# Fitting a nanobody to a HicB-like antitoxin

How does a protein grip a surface where glycine-rich backbone runs beside a helix bearing both acidic and nonpolar side chains? Polar groups that give up water need new hydrogen-bond partners, while nonpolar patches need a matching shape. This is the problem posed by our target, a HicB-like antitoxin domain-containing protein from Chloroflexota. All structures and outcomes here are computed rather than measured, and real binding may differ.

Target sequence: MPNKKPSIEFKIDIIVKPDEGGFHAYCPALKGLHVGGDTKEEALQNARDAATAYLESLIKHGDPIPLRVVRRESKSVSSNISRYTEELKVACII

Starting nanobody: EVQLLESGGGEVQPGGSLRLSCAASGSTFSVLSMSWYRQAPGKQREWVSTISLLGTIRYAESVKGRFTISRDNAKNTLYLQMSSLRAEDTAVYYCARYELAFGPPFGSKKYWGQGTLVTVKP

In silico complex, binder last:
Amino acid sequence: MPNKKPSIEFKIDIIVKPDEGGFHAYCPALKGLHVGGDTKEEALQNARDAATAYLESLIKHGDPIPLRVVRRESKSVSSNISRYTEELKVACII
Amino acid sequence: EVQLLESGGGEVQPGGSLRLSCAASGSTFSVLSMSWYRQAPGKQREWVSTISLLGTIRYAESVKGRFTISRDNAKNTLYLQMSSLRAEDTAVYYCARYELAFGPPFGSKKYWGQGTLVTVKP
């Protein structure tokens, strides 16, 4: 019997910018979610993982999920600030 | 406060193997990426490998194919299986990790261990 997990996909923006000695990432739609990384890639991955866990907790407890506006990646942003639109696959098993 | 403690270092012959562990005490559940770094005498600390919470793995080119990083999230423990060891692998190995804080101030903090010495002797 095949094993299948239900999931929901979210689109969320992640902002990555330099921080002293590394990088800082946050999600504007998810208040209070701020993570670090030694590289842009690490900070982005940590933000993906933290956002996934945050959304899973909201779903599990029946809390409201913040509305967000999907934005295109800007081609003219500051060289030190990167915006990523990420699609997160979030488990929805109670 | 989180405290990281590495273990498993020692002396080994070239071509040998060692398994490093990094255990944590006082940790919350919100562990994100975990990493190994190393520092040889007289050199800068260098990144060795990183594993994310969901299992995405990266290695420094100098260790690909010889080292395997893994984590046990239930035990909050990080591992590094080292094989085909060479003299240039001699270093103090440090574990590090990012943890997510959910209370004020919100954010992540990076924690470092004290290090464990690996010596590869000819």

Numbering is sequential along each chain and follows no antibody scheme. Residues belong to the binder unless identified as the target's. Each trial alters the best design so far, initially the starting nanobody, in its binding loops CDR1, CDR2 and CDR3.

## The target strand and its surroundings

The first trial makes Ser108→Leu in CDR3. The serine pairs its backbone with target His34, rests against target Val35 and hydrogen-bonds to the backbone of target Gly36. Might this variant be expected to bind more poorly?

Yes, far poorer binding is expected, and no reliable bound structure emerges. Leucine has no hydroxyl to offer the target backbone, and its bulk probably crowds the closely paired chains.

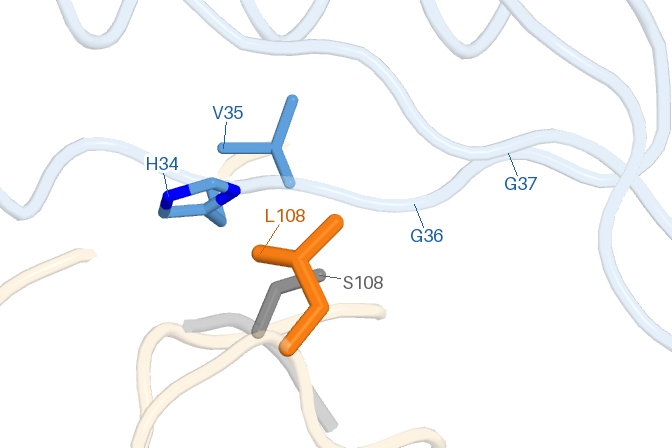
Ser108→Leu is overlaid on the earlier pose near target His34, Val35 and Gly36, with the old side chain gray, the new one orange and target residues blue. Dashes in these pictures mark polar contacts in a single prediction; the description keeps to bonds found in a majority of the models.

Next come Leu54→His, Tyr98→Asp and Phe106→Tyr. Leu54, in CDR2, lies against target Asp49, and Phe106, in CDR3, against target Gly32. Tyr98, also in CDR3, covers target Gly36, Gly37 and Glu42 and hydrogen-bonds to the target's Asp38 and Gly37 backbone. Does the variant's predicted binding match, exceed or fall short of that of the best design so far?

It falls short, and its placement is uncertain. Aspartate at 98 would face two target acids, making repulsion plausible, though the other substitutions may contribute.

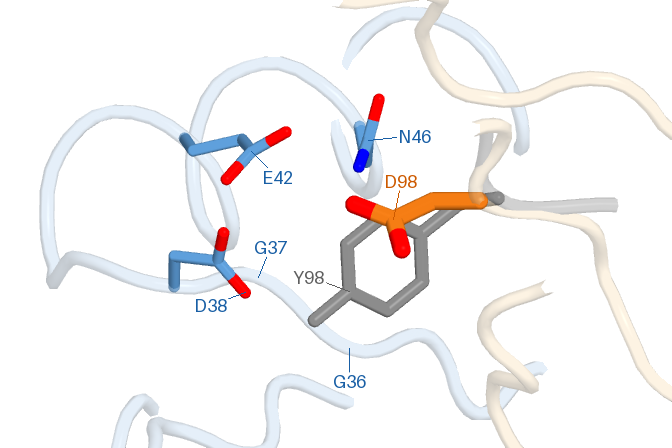
Tyr98→Asp is overlaid on the earlier pose beside target Gly37, Asp38 and Glu42.

Another trial combines Ser33→Arg, Ser35→Met and Tyr98→Phe. In CDR1, Ser33 hydrogen-bonds to target Glu42 and Asn46, and Ser35 grazes that glutamate. Tyr98 bonds to target Gly37 and Asp38. Would you predict an improvement?

No, this is a large step backward in predicted binding, with no dependable new contacts. Arginine may not fit where serine does, and phenylalanine lacks tyrosine's hydroxyl, but the three effects cannot be separated.

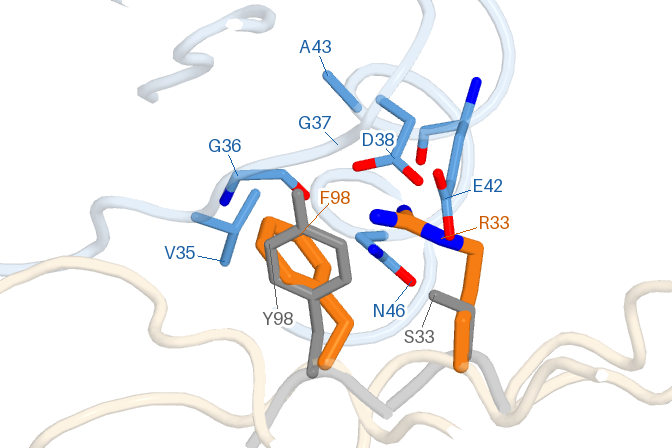
Tyr98→Phe and Ser33→Arg are overlaid on the earlier pose near target Asp38, Glu42 and Asn46.

Now take Phe29→Gly, Phe106→Val and Gly107→Thr. Phe29 in CDR1 has no consistent target contact, Phe106 meets target Gly32, and Gly107 brushes target Gly32 and His34. Should we expect weaker binding?

Yes, the prediction is weaker, and the bound arrangement is unclear. Removing two aromatic rings might cost both internal support in CDR1 and contact area in CDR3, although no substitution is tested alone here.

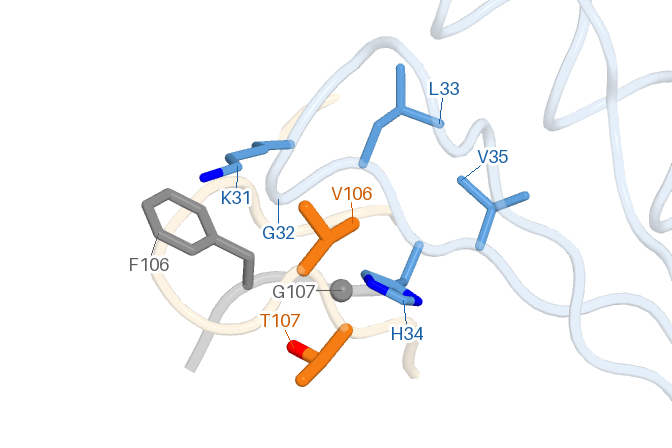
Phe106→Val and Gly107→Thr are overlaid on the earlier pose beside target Gly32, Leu33 and His34.

Tyr98→Arg alone replaces the ring that lies over target Gly36 and Gly37, between target Asp38 and Glu42. Is binding predicted to hold, rise or fall?

It is predicted to fall, with no trustworthy docking. Opposite charge is apparently insufficient here. Glycines leave their backbone exposed, and a rigid ring probably covers it better than a flexible chain.

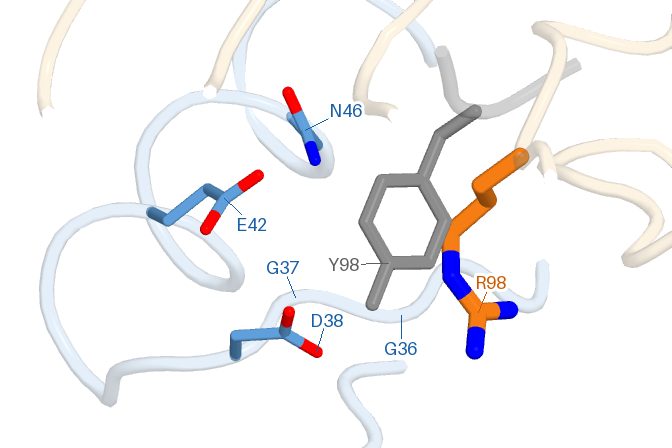
Tyr98→Arg is shown with target Gly36, Gly37, Asp38 and Glu42.

Pro104→Asp, Phe106→Leu and Ser108→Val all alter CDR3. Pro104 has no regular partner, Phe106 touches target Gly32, and Ser108 bonds to target His34 and Gly36. Is this predicted to improve on the best design so far?

No, it is a computed step backward, and its contacts are unresolved. Valine, like leucine at 108, removes the hydroxyl, which may account for part of the loss.

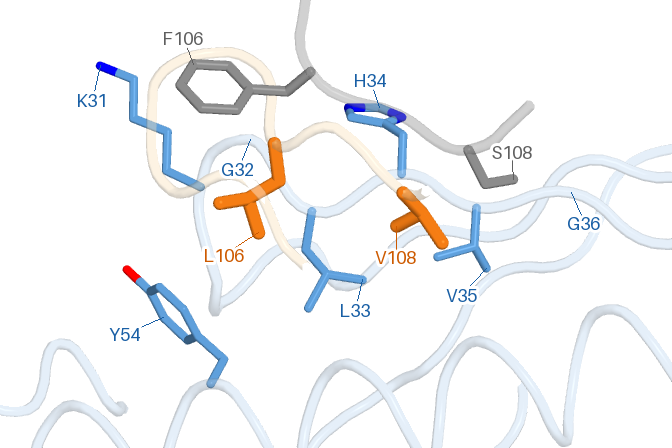
Phe106→Leu and Ser108→Val appear along target residues Gly32 through Gly36.

## The helix face and the neighboring strand

Leu32→Phe changes a CDR1 residue nestled among target Val35, Asn46 and Ala50. Might this variant bind more poorly?

Yes, poorer binding is expected, and the nanobody has no well-defined position. Both side chains are hydrophobic, so shape is the likely issue: the space between strand and helix may suit branched leucine better than a broad ring.

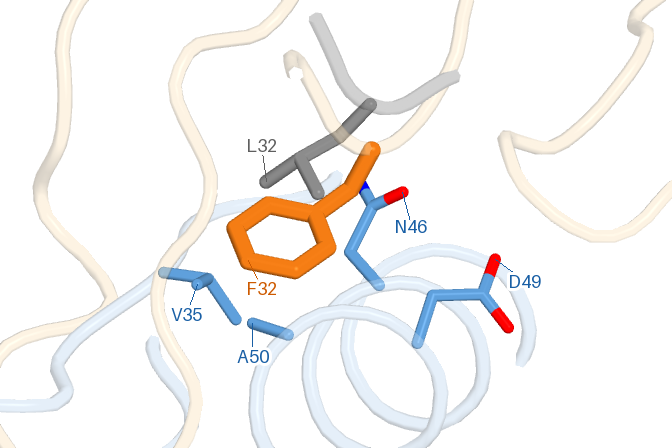
Leu32→Phe is overlaid on the earlier pose among target Val35, Asn46 and Ala50.

Consider Leu100→His, Phe106→Ala and Lys110→Tyr in CDR3. Leu100 lightly touches target His34, Val35 and Ala50, Phe106 meets target Gly32, and Lys110 forms a salt bridge with target Asp38. Does predicted binding stay level, climb or drop?

It drops, leaving no convincing structure. The variant gives up a charge pair and much nonpolar surface, and either loss could matter.

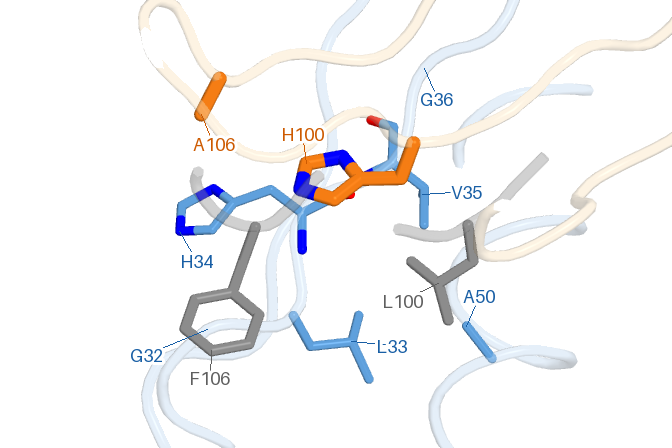
Leu100→His and Phe106→Ala are overlaid on the earlier pose near target Gly32, His34, Val35 and Ala50.

Phe106→Leu now appears by itself, replacing the ring beside target Gly32. Would you expect an improvement?

No, predicted binding worsens, and the new contacts cannot be assigned. Since leucine is also hydrophobic, the size or flatness of the ring probably matters.

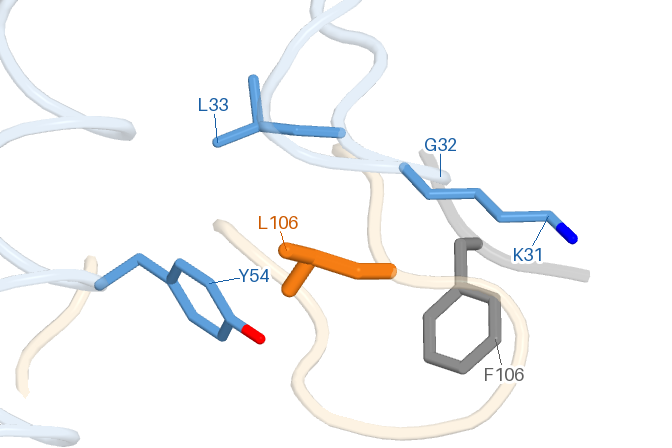
Phe106→Leu is shown with target Gly32, Leu33 and Tyr54.

## CDR2 and the polar side of the helix

Ser52→Arg changes a CDR2 residue that only skims target Gln45 and Asp49. Is poorer binding to be expected?

Yes, the prediction is far poorer, with no settled binding geometry. Although arginine could in principle pair with the aspartate, there may be too little room for it so near the helix.

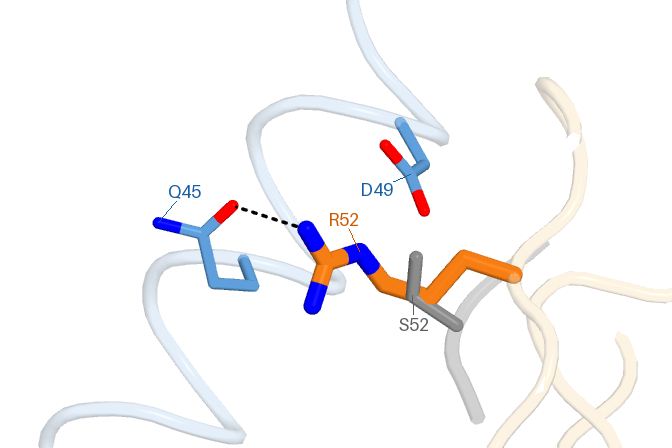
Ser52→Arg appears beside target Gln45 and Asp49.

The following trial joins Ser52→Tyr, Leu54→Lys and Lys110→Tyr. Ser52 sits at the edge of target Gln45 and Asp49, Leu54 leans on that aspartate, and Lys110 pairs with target Asp38. Does the variant equal, surpass or trail the best design so far?

It trails in predicted binding, and its interface is uncertain. Crowding at 52 and the missing salt bridge are both plausible causes, but neither is isolated.

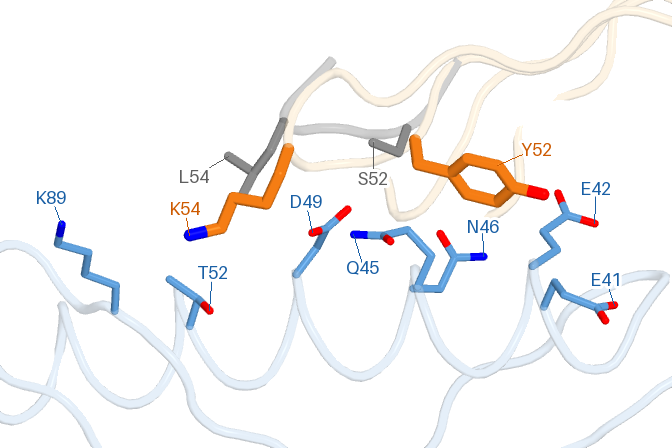
Ser52→Tyr and Leu54→Lys are overlaid on the earlier pose near target Gln45 and Asp49.

Now consider Ser33→Asn, Leu53→Lys and Phe106→Asn. Ser33 bonds to target Glu42 and Asn46, Leu53 holds target Asp49 through packing and a backbone hydrogen bond, and Phe106 contacts target Gly32. Is an improvement predicted?

No, a large step backward is predicted, without a credible bound structure. Asparagine may disturb the serine's short-range bonds, while two hydrophobic side chains disappear at the same time.

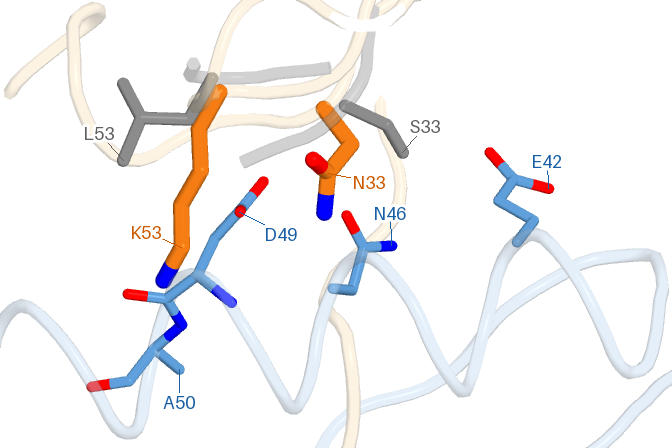
Ser33→Asn and Leu53→Lys are overlaid on the earlier pose near target Glu42, Asn46 and Asp49.

Leu53→Arg alone replaces the leucine that lies against target Asp49 and bonds to it through the backbone. Might binding weaken?

Yes, weaker binding is expected, and no salt bridge can be established from the uncertain structure. The aspartate already has a backbone partner, so added charge may not repay the loss of leucine's packing.

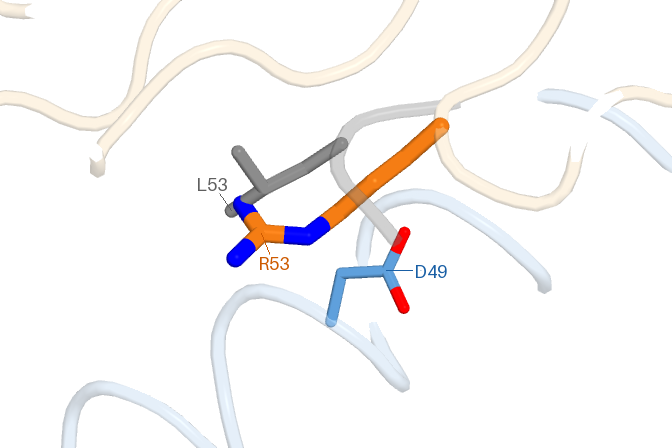
Leu53→Arg is shown beside target Asp49.

## Across the rim and center of the interface

Ser30→Ile alters a CDR1 position with no lasting target contact. Does predicted binding match, exceed or fall short of that of the best design so far?

It exceeds it, and Ile30 is carried forward. The isoleucine only grazes target Ala53. Elsewhere, Phe106 gains backbone-to-backbone hydrogen bonds with target Gly32 and His34 and settles against target Leu33. The benefit may therefore be indirect, as the local contact explains little.

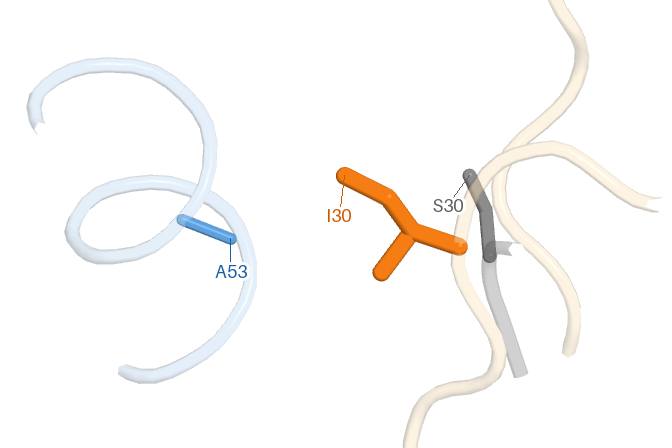
Ser30→Ile is shown beside target Ala53.

Onto this design go Leu54→Ser, Pro105→Ile and Gly107→Thr. Leu54 rests on target Asp49, while Pro105 and Gly107 just reach target Gly32 and His34, respectively. Would you predict an improvement?

Yes, computed binding improves, and all three substitutions are kept. Ser54 hydrogen-bonds to target Gln45 and Asp49, Ile105 sits against target Gly32, and Thr107 brushes target Gly32 and His34. A better polar match in CDR2 or fuller packing in CDR3 could be responsible, and this trial cannot distinguish them.

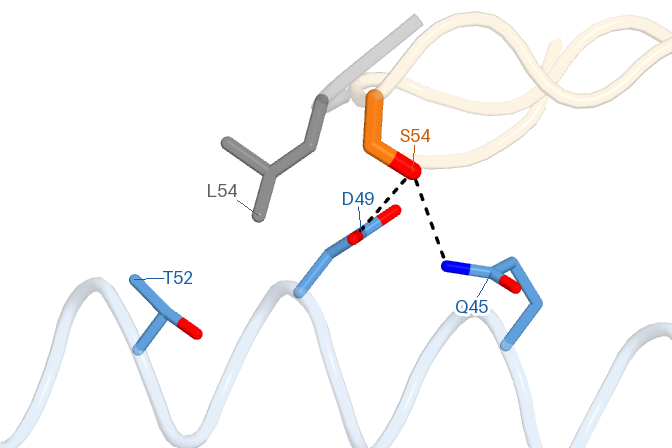
Leu54→Ser appears with target Gln45, Asp49 and Thr52.

Tyr98→Leu replaces the residue that spans target Gly36, Gly37 and Glu42 and bonds to target Asp38. Should this variant bind more poorly?

Yes, far poorer binding is expected, and the complex is no longer well defined. Leucine offers neither a flat face nor a hydroxyl, and probably cannot serve this patch of backbone and acids.

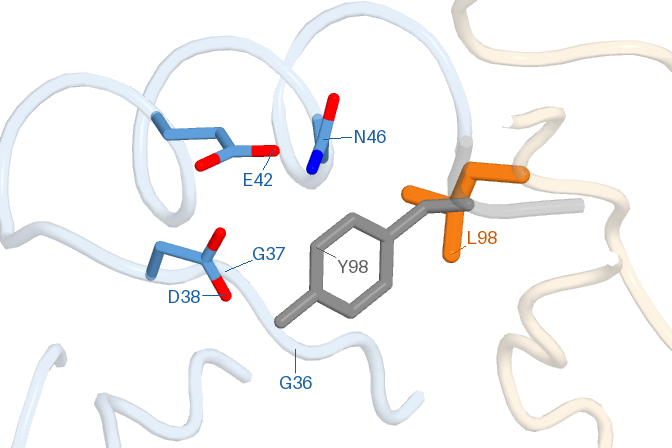
Tyr98→Leu is shown with target Gly36, Gly37, Asp38 and Glu42.

Ser54→Gly removes the side chain that bonds to target Gln45 and Asp49. Is predicted binding retained, raised or reduced?

It is roughly retained, and the best design so far keeps Ser54. Glycine makes only slight contact with target Asp49, so the serine's hydrogen bonds seem to add little, perhaps because water serves these groups about as well.

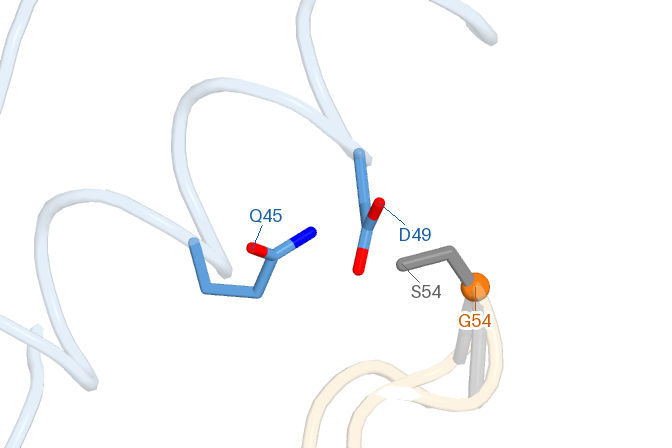
Ser54→Gly appears beside target Gln45 and Asp49.

Tyr98→Pro exchanges the tyrosine over target Gly36, Gly37 and Glu42 for a residue whose side chain joins its own backbone. Is this predicted to be an improvement?

No, it is a large predicted setback, with no reliable placement. Proline lacks tyrosine's reach and hydroxyl, and it may also distort the base of CDR3.

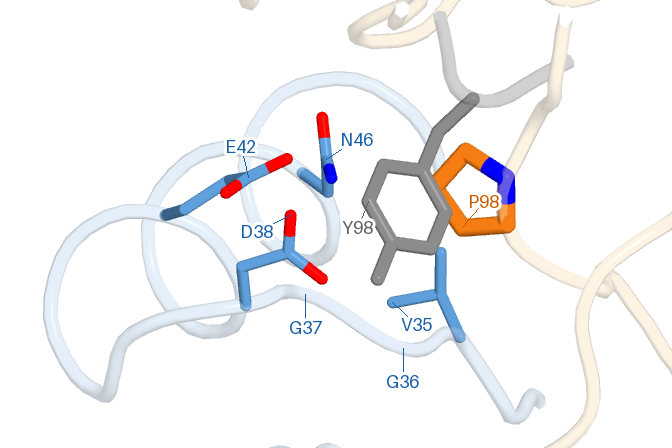
Tyr98→Pro is shown with target Gly36, Gly37, Asp38 and Glu42.

Phe106→Trp changes a residue that now lies against target Leu33, Ala53 and Tyr54 and pairs its backbone with target Gly32 and His34. Might this variant be expected to bind more poorly?

No, it is predicted to bind better, and the substitution is kept. Trp106 preserves those contacts and also reaches target Ser57. Its larger ring system probably covers more of the surface between strand and helix.

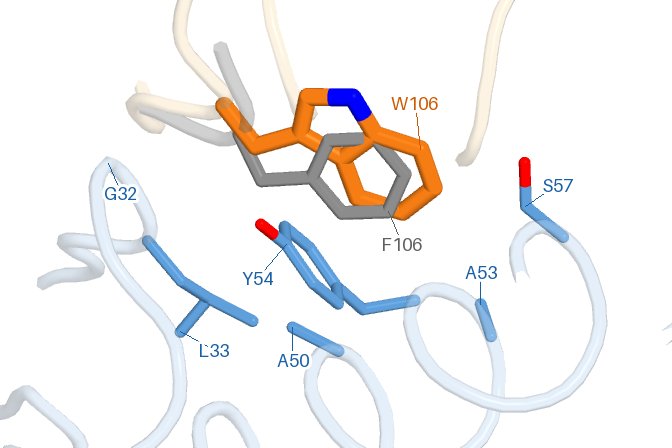
Phe106→Trp is shown among target Leu33, Ala53, Tyr54 and Ser57.

## The whole interface

The best design overall carries Ser30→Ile, Leu54→Ser, Pro105→Ile, Phe106→Trp and Gly107→Thr. It is predicted to bind far better than the starting nanobody, with a confidently modelled interface.

Final sequence: EVQLLESGGGEVQPGGSLRLSCAASGSTFIVLSMSWYRQAPGKQREWVSTISLSGTIRYAESVKGRFTISRDNAKNTLYLQMSSLRAEDTAVYYCARYELAFGPIWTSKKYWGQGTLVTVKP

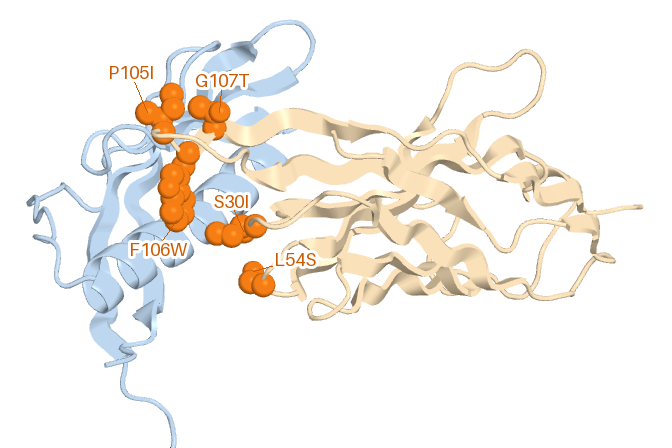
The final complex shows the target in pale blue and the binder in pale orange, with side chains that differ from the start as orange spheres.

Along the target strand, the predictions favor backbone pairing from binder positions 106 and 108, with a large aromatic at 106 and a small, hydroxyl-bearing serine at 108. They favor tyrosine at 98 to cover the target's glycines and bond to target Asp38, which also engages Lys110 and framework Tyr37.

Against the helix, they favor leucines at 32 and 53 and a small residue at 52, with Ser33 bonding to target Glu42 and Asn46. Serine and glycine do about equally well at 54. At the rim, isoleucine is favored at 30, while Ile105 and Thr107 are supported only as part of a combination.

The predictions argue against replacing Tyr98, shrinking the ring at 106, or adding bulk at 32, 52 or 108. They also discourage adding positive charge simply because the site has acids: arginine at 52, 53 or 98 lowers predicted binding each time.